# Shaping a nanobody to a cofactor biosynthesis protein

How can a binder cover greasy side chains without stranding the polar groups among them? That is the problem posed by this site on a dinitrogenase iron-molybdenum cofactor biosynthesis protein from Thermoprotei. Its strands, loop and helix mix aliphatic and aromatic surface with charged residues and backbone groups that need hydrogen-bond partners. All structures and binding effects here are a prediction model's estimates, not measurements.

Target sequence: MAMIIAIPTEVVGGSLQLSLHFGRAQYFTFVEVSDNNYRVLETVENPHKTHGRGEHGTLIELLKSRRVNAVVVGGIGPRALQDLIEVGIKVYYVPEGLSLELNDVVKALINDELEEVSEHYSIYRHHECEHHRH

Starting nanobody: QVQLQESGGGLVQAGGSLRLSCAASGTISNFFLVGWYRQAPGKERELVAGIFSGGITYYADSVKSRFTISRDNAKNTVYLQMNSLKPEDTAVYYCAAIGLNNLSEVYWGQGTQVTVSS

Predicted complex (target, then binder):
Amino acid sequence: MAMIIAIPTEVVGGSLQLSLHFGRAQYFTFVEVSDNNYRVLETVENPHKTHGRGEHGTLIELLKSRRVNAVVVGGIGPRALQDLIEVGIKVYYVPEGLSLELNDVVKALINDELEEVSEHYSIYRHHECEHHRH
Amino acid sequence: QVQLQESGGGLVQAGGSLRLSCAASGTISNFFLVGWYRQAPGKERELVAGIFSGGITYYADSVKSRFTISRDNAKNTVYLQMNSLKPEDTAVYYCAAIGLNNLSEVYWGQGTQVTVSS
Repeated sequence: MAMIIAIPTEVVGGSLQLSLHFGRAQYFTFVEVSDNNYRVLETVENPHKTHGRGEHGTLIELLKSRRVNAVVVGGIGPRALQDLIEVGIKVYYVPEGLSLELNDVVKALINDELEEVSEHYSIYRHHECEHHRH
Repeated sequence: QVQLQESGGGLVQAGGSLRLSCAASGTISNFFLVGWYRQAPGKERELVAGIFSGGITYYADSVKSRFTISRDNAKNTVYLQMNSLKPEDTAVYYCAAIGLNNLSEVYWGQGTQVTVSS
């Protein structure tokens, strides 16, 4: 069955990459995945960047309006993670060392190479190891 | 296959303007991103400006407010209006398109030289 994925994205070095900052990403890219294929549906500006009020609520509403089943993140704060789980949106994590290029991230999800994040998950930064959440 | 043809490059004095055009043999709205890259001697190719299929535009910081990307779906053409040109904008400019179903599928034009003299 088709699954709709939201991916926080930014342009880096001439390519579209996973943004490591879920809540402050430049864009969100929506991808439909079915079988071993995908199709990009749209890319939109992150409403957090242009709307100062109800920031997490506005993003959650965007994801729900697009019928998003899952998001892929390189990092996510505990409140955002909880909000996604509470509305039934799965969260997948791209571990350090994997490519951040959008095509590679989508392929990794399709190939079951990404782990689903639990509510008690600790988030690490790519260049430093931090064992605490904020 | 999709073919892209650039035009509009040339020599211009600093502070001048140029308009690049990219005509596509396929429908532009069938692509995830259609945009302009540039490559200066000794540097890597960089994305300068792009239009996502939904109409959202991107600009590199070095060209913001000076460059404007647009498209004409009826003519199947993407434009790059380059104003207030600087010598640092000297490069070969390439039109590129990225497919919706395979983001590694990139179609390139042949490139057009832009030279900005001081």

Numbering runs sequentially along each chain, without an antibody scheme. Every change is in the binder, and each variant is compared with the parent sequence, the best design up to that point.

## Y58D/N101S/L103Y

Q: In CDR2, Y58 rests on target V11. In CDR3, N101 grazes target Y38 and R39, while L103 hydrogen-bonds through its backbone to target Y38 and lies against target Y38, V40, L102 and N103. What does Y58D/N101S/L103Y do?

A: It comes out far behind in the prediction, with no reliable placement on the target. Charge beside a valine or crowding at position 103 could be responsible, but this variant cannot separate them.

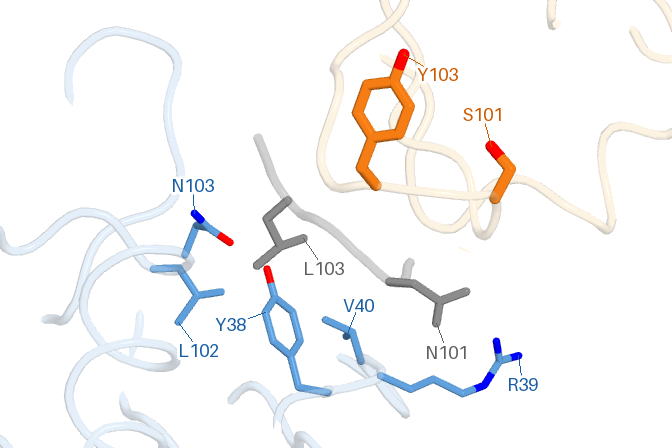
L103Y and N101S overlaid on the parent's pose near target Y38, R39, V40, L102 and N103, with old side chains gray, new ones orange and target residues blue. Each close-up shows one of several predicted models, with close polar atoms joined by dashes; the description keeps to bonds found in a majority of the models.

## S104T

Q: S104 in CDR3 just brushes target N103. What follows from the extra methyl group of S104T?

A: The modelled interface deteriorates, and the pose becomes uncertain. So faint an original contact offers little explanation.

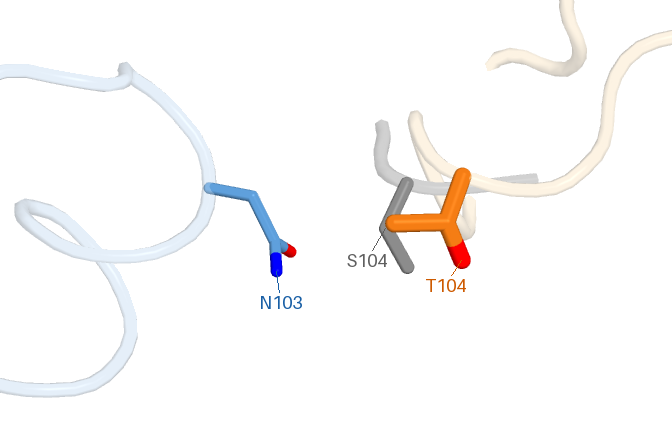
S104T beside target N103.

## L33I

Q: L33 in CDR1 has no consistent contact with the target. How does L33I fare?

A: It is expected to reduce affinity, and no dependable pose emerges. Contacts do not explain this, though branching nearer the backbone might disturb the loop.

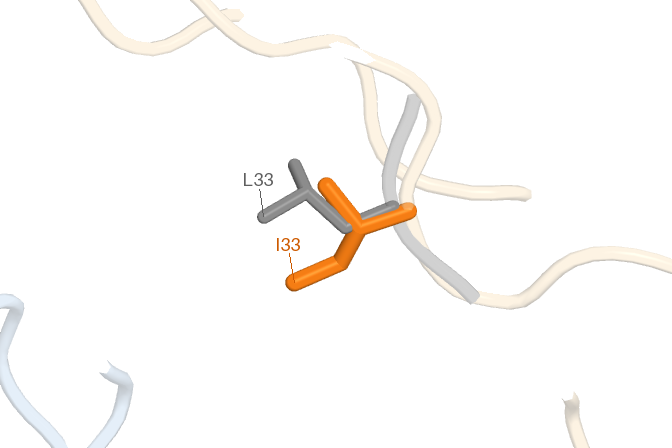
L33I, with no target residue close enough to draw.

## F32L

Q: The ring of F32 in CDR1 lies on target L16 and V40. What happens with F32L?

A: The variant falls far behind in the prediction and lacks a trustworthy pose. Leucine is hydrophobic too, so the ring's size and flat face probably matter.

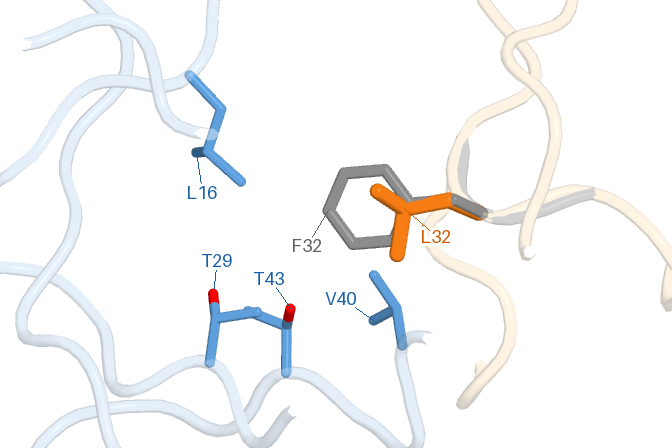
F32L overlaid on the parent's pose, with target L16, T29, V40 and T43.

## L100A

Q: L100 in CDR3 touches target V40 and shares a backbone hydrogen bond with it. What is the effect of L100A?

A: The modelled interface improves greatly, and this becomes the parent sequence. A100 keeps the hydrogen bond but gives up the packing. F32 now reaches target L102, N101 settles against target R39, and S53 pairs its backbone with that of target T43, although framework Y37 loses its hold on target G14. Leucine may have kept the neighbouring loops from seating closely.

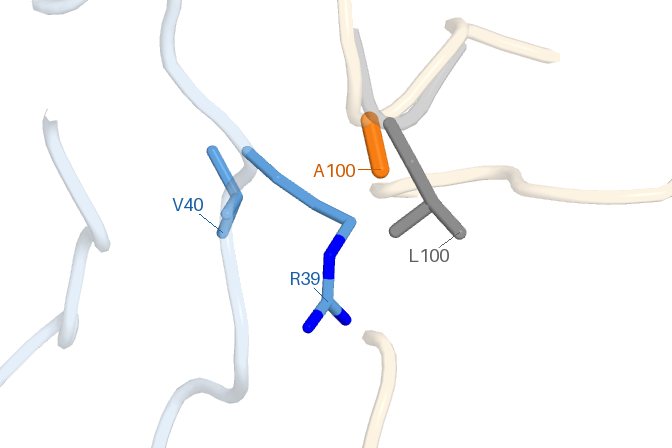
L100A beside target R39 and V40.

## T57I

Q: T57 in CDR2 only skims target Y27. What does the more hydrophobic T57I bring?

A: It comes out about level in the prediction and is not kept. I57 finds no lasting contact, so its extra nonpolar surface apparently goes unused.

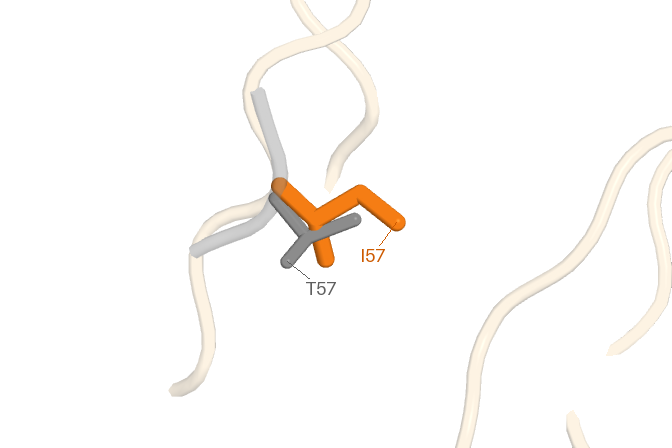
T57I, with no target residue within drawing range.

## S53K/N101F/S104F

Q: S53 in CDR2 has its backbone bond to target T43, N101 leans on target R39, and S104 now hydrogen-bonds to target N103 and K107. How does S53K/N101F/S104F compare?

A: It is expected to reduce affinity sharply. K53 only brushes target residues 40 to 43, and F101 scarcely reaches target Y38. F104 lies against target N103 and K107, but its ring cannot replace serine's hydrogen bonds. Lost polar pairing is a plausible cause, with no single change isolated.

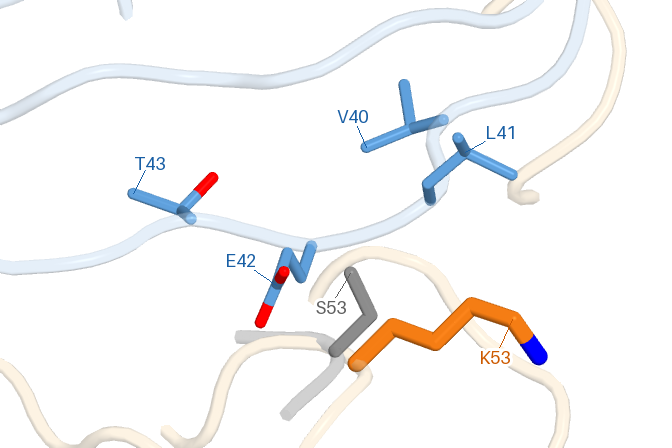
S53K alongside target V40, L41, E42 and T43.

## F52L/S53R/S104E

Q: F52 in CDR2 covers target L16 and T43, S53 bonds to the backbone of target T43, and S104 bonds to target N103 and K107. Where does F52L/S53R/S104E lead?

A: The modelled interface deteriorates severely. The binder shifts, none of the new residues holds a steady contact, and F32 leaves target L102. A smaller hydrophobe or either long, charged side chain might have unseated it.

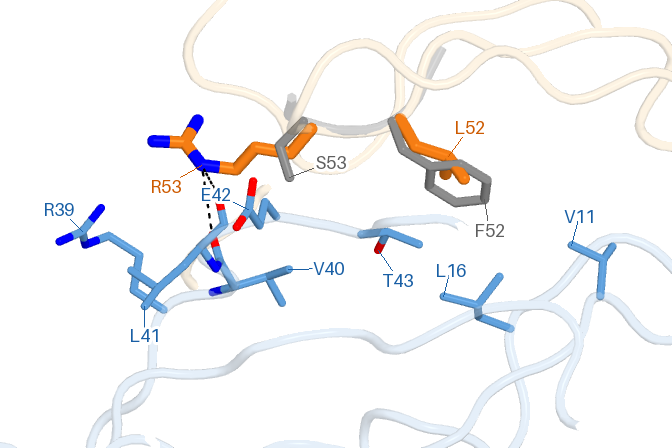
F52L and S53R near target V11, L16, V40 and T43.

## Y58E/N101L/L103V

Q: Y58 sits on target V11 and N101 on target R39. L103 nestles among target Y38, V40, L102 and N103, with a backbone bond to target Y38. What is predicted for Y58E/N101L/L103V?

A: A large reduction in affinity is expected, and the binder has no convincing pose. Glutamate is a poor match for a valine surface, and valine may underfill leucine's place, but neither effect is tested alone.

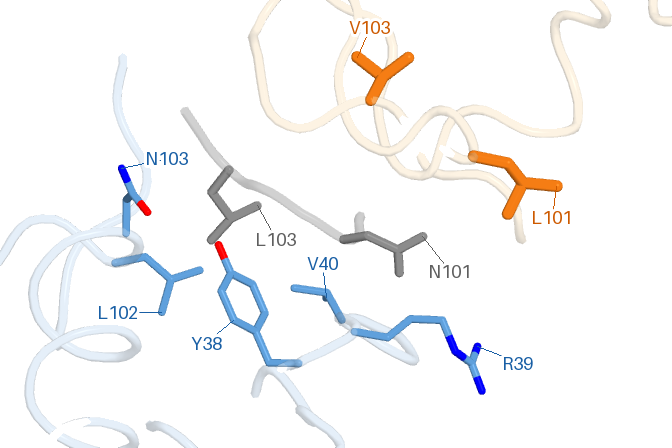
L103V and N101L overlaid on the parent's pose, with target Y38, R39, V40, L102 and N103.

## N30S/S53L/S104D

Q: N30 in CDR1 makes no steady contact, S53 pairs with the backbone of target T43, and S104 hydrogen-bonds to target N103 and K107. What does N30S/S53L/S104D do?

A: It comes out ahead in the prediction, and all three changes enter the parent sequence. L53 keeps the backbone bond and adds packing on target V40 and L41. D104 still bonds to target N103 and forms a salt bridge with target K107. S30 stays clear of the target, while Y37 returns to target G14. Both hydrophobic cover and charge pairing could contribute.

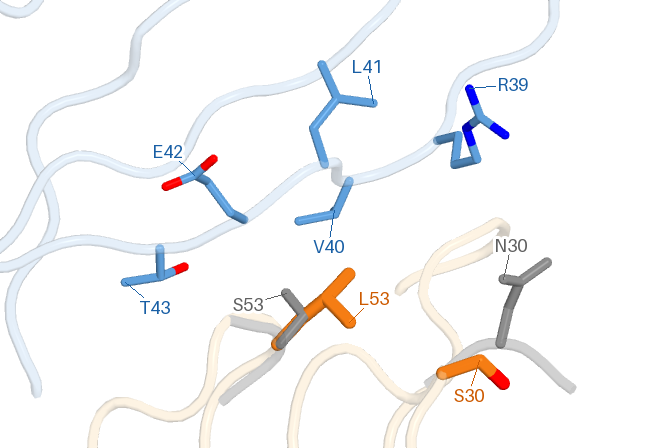
S53L and N30S, with target R39, V40, L41, E42 and T43.

## D104G

Q: D104 holds target N103 by a hydrogen bond and target K107 by a salt bridge. What happens when D104G removes the side chain?

A: The modelled interface deteriorates drastically, leaving no reliable pose. Glycine can make neither side-chain interaction and may also loosen CDR3.

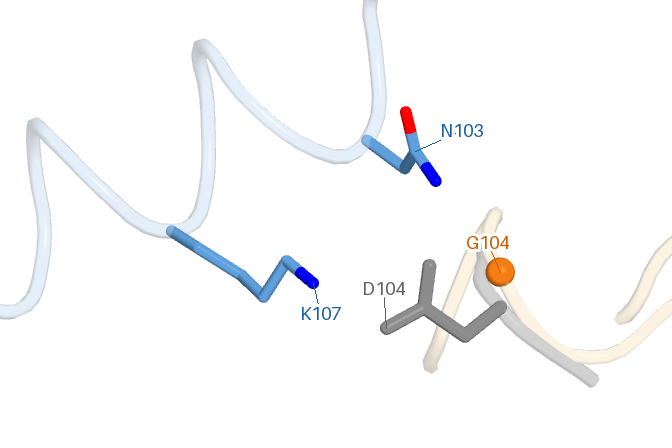
D104G overlaid on the parent's pose beside target N103 and K107.

## F32P

Q: F32 now spans target L16, V40 and L102. How does F32P perform?

A: It is expected to reduce affinity greatly. P32 touches only target V40. Y37 gains a hydrogen bond to the backbone of target G14, but binder D104 loses its salt bridge and sits near the like-charged target D104. As with leucine, a smaller residue seems unable to stand in for the aromatic ring.

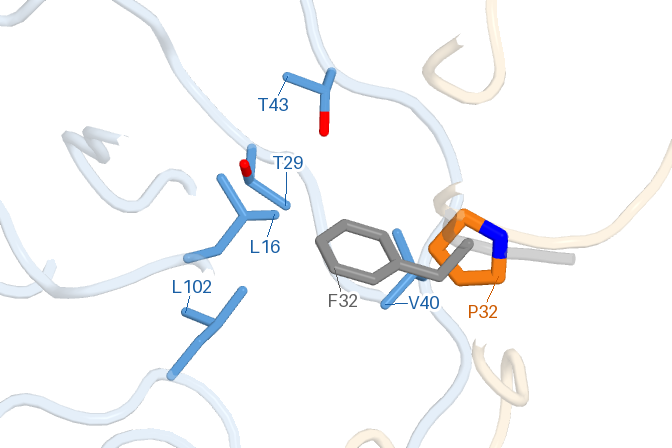
F32P near target L16, T29, V40, T43 and L102.

## D104S

Q: D104S restores serine in place of the aspartate that engages target N103 and K107, while keeping S30 and L53. What is the result?

A: The variant comes out behind in the prediction. S104 merely grazes target N103, the salt bridge is gone, and Y37 slips off target G14. This isolates a benefit of aspartate in this parent, probably from its pairing with the lysine.

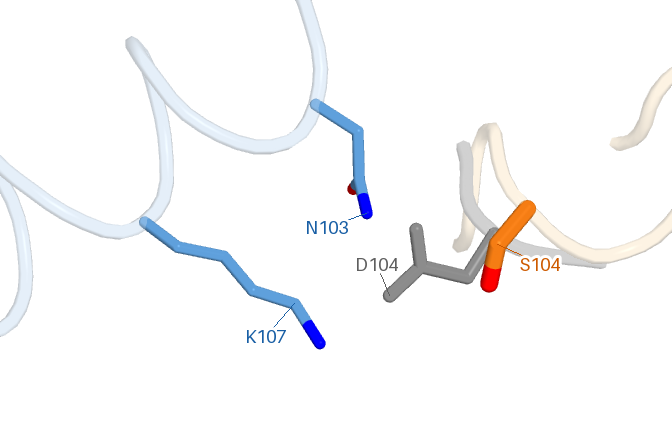
D104S beside target N103 and K107.

## Y58L

Q: Y58 still rests on target V11. What does Y58L change?

A: Expected affinity stays about the same, and the parent sequence stands. L58 touches target V11 and Y27, and framework L47 gains packing on target L16 and a backbone bond to target G14. However, Y37 leaves target G14, and binder D104 nears target D104. These gains and losses may cancel, and a ring seems optional here.

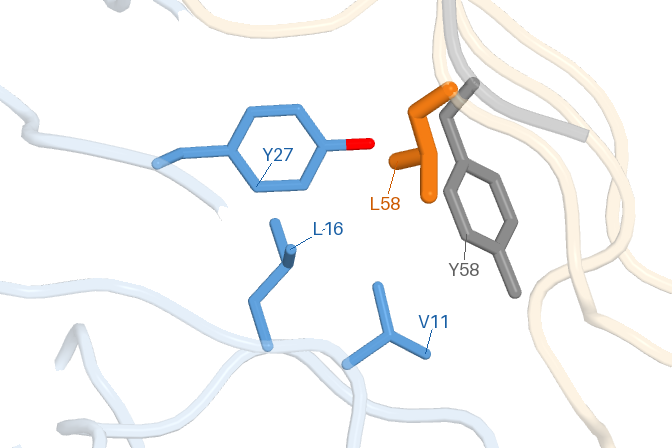
Y58L with target V11, L16 and Y27.

## L103Y

Q: L103 fits among target Y38, V40, L102 and N103 and bonds to target Y38 through its backbone. What does L103Y do on its own?

A: The modelled interface deteriorates badly, and no credible pose remains. Tyrosine is probably too bulky for this space. It may also account for the first variant's result, although that had a different parent.

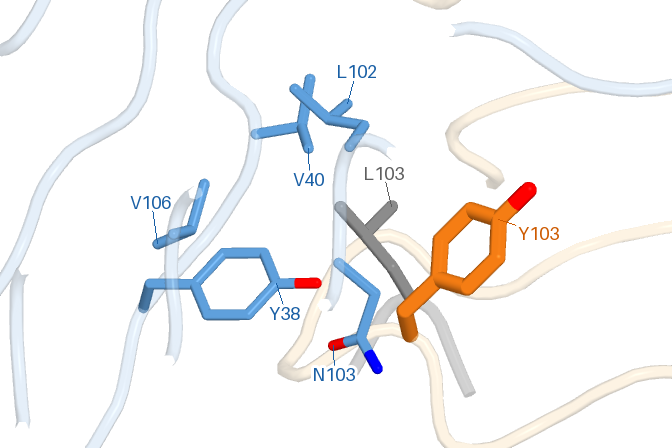
L103Y among target Y38, V40, L102, N103 and V106.

## L53Q/N101E/D104T

Q: L53 covers target V40 and L41 and bonds to the backbone of target T43. N101 now only skims target Y38 and R39, and D104 pairs with target N103 and K107. How does L53Q/N101E/D104T fare?

A: It is expected to reduce affinity. E101 forms a salt bridge with target R39, but Q53 barely reaches the strand, T104 merely rests on target N103, and Y37 loses target G14. The new charge pair apparently cannot repay those losses, and its value alone is unknown.

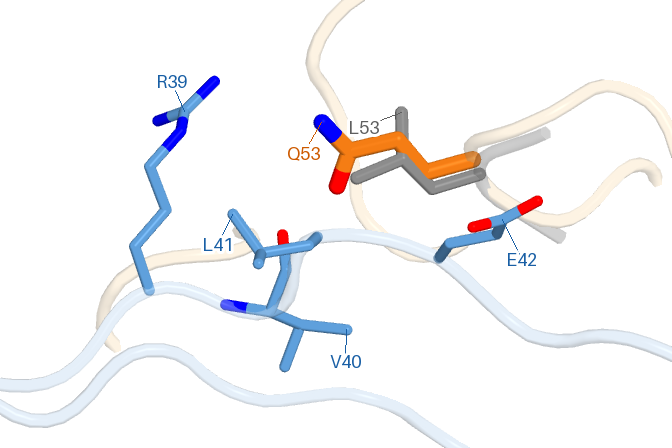
L53Q beside target R39, V40, L41 and E42.

## I56A

Q: I56 in CDR2 leans on target V44. What follows from I56A?

A: It is expected to enhance affinity and is kept. A56 touches target Y27 as well as V44, and the backbone of T57 gains a hydrogen bond to target Y27. The smaller side chain probably lets CDR2 approach more closely.

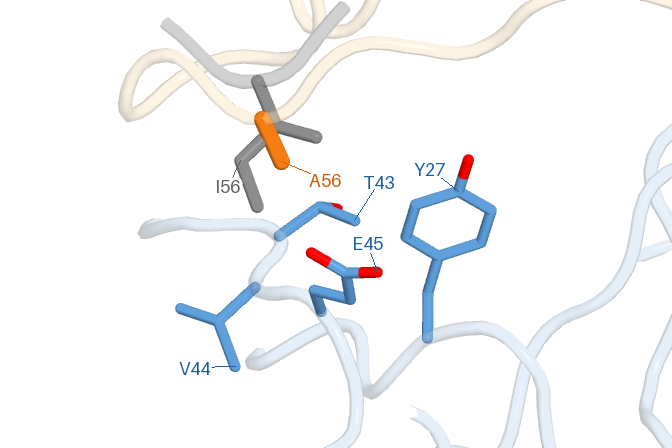
I56A with target Y27, T43, V44 and E45.

## The resulting design

The best design carries N30S/S53L/I56A/L100A/S104D. It comes out far ahead of the starting nanobody in the prediction, and its interface is modelled with confidence.

Final sequence: QVQLQESGGGLVQAGGSLRLSCAASGTISSFFLVGWYRQAPGKERELVAGIFLGGATYYADSVKSRFTISRDNAKNTVYLQMNSLKPEDTAVYYCAAIGANNLDEVYWGQGTQVTVSS

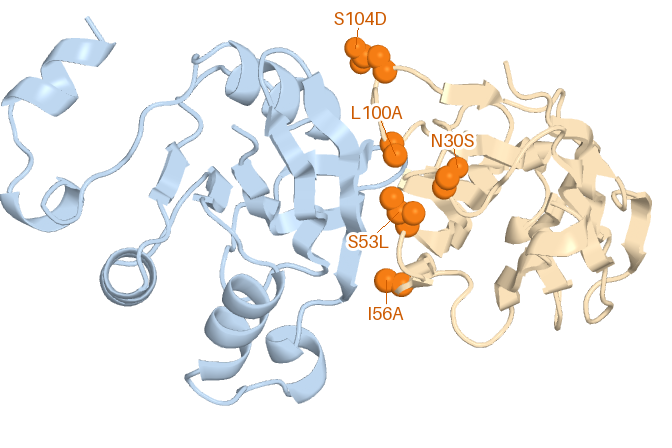
The whole final complex, with the target pale blue, the binder pale orange and side chains that differ from the start shown as orange spheres.

## What this target wants

The predictions favor a binder that lies close against the target's strand, with backbone hydrogen bonds from binder positions 103, 100 and 53 to target Y38, V40 and T43, respectively. Alanine is preferred to the larger original residues at binder positions 56 and 100, apparently because it allows a closer fit.

Hydrophobic contacts need the right size. The predictions favor F32 over target L16, V40 and L102, and L103 between target Y38, L102 and N103. F52 on target L16, Y27 and T43 and L53 on target V40 and L41 also carry the interface, though neither was changed alone. Binder position 58 accepts tyrosine or leucine against target V11. At the helix, the favored partner for target N103 and K107 is aspartate at binder position 104.

The predictions argue against shrinking F32, putting tyrosine at 103, exchanging L33 for isoleucine, or giving up the aspartate at 104. Long polar residues at 53 and acidic ones at 58 appear only in combinations that come out behind, so the case against them is less certain.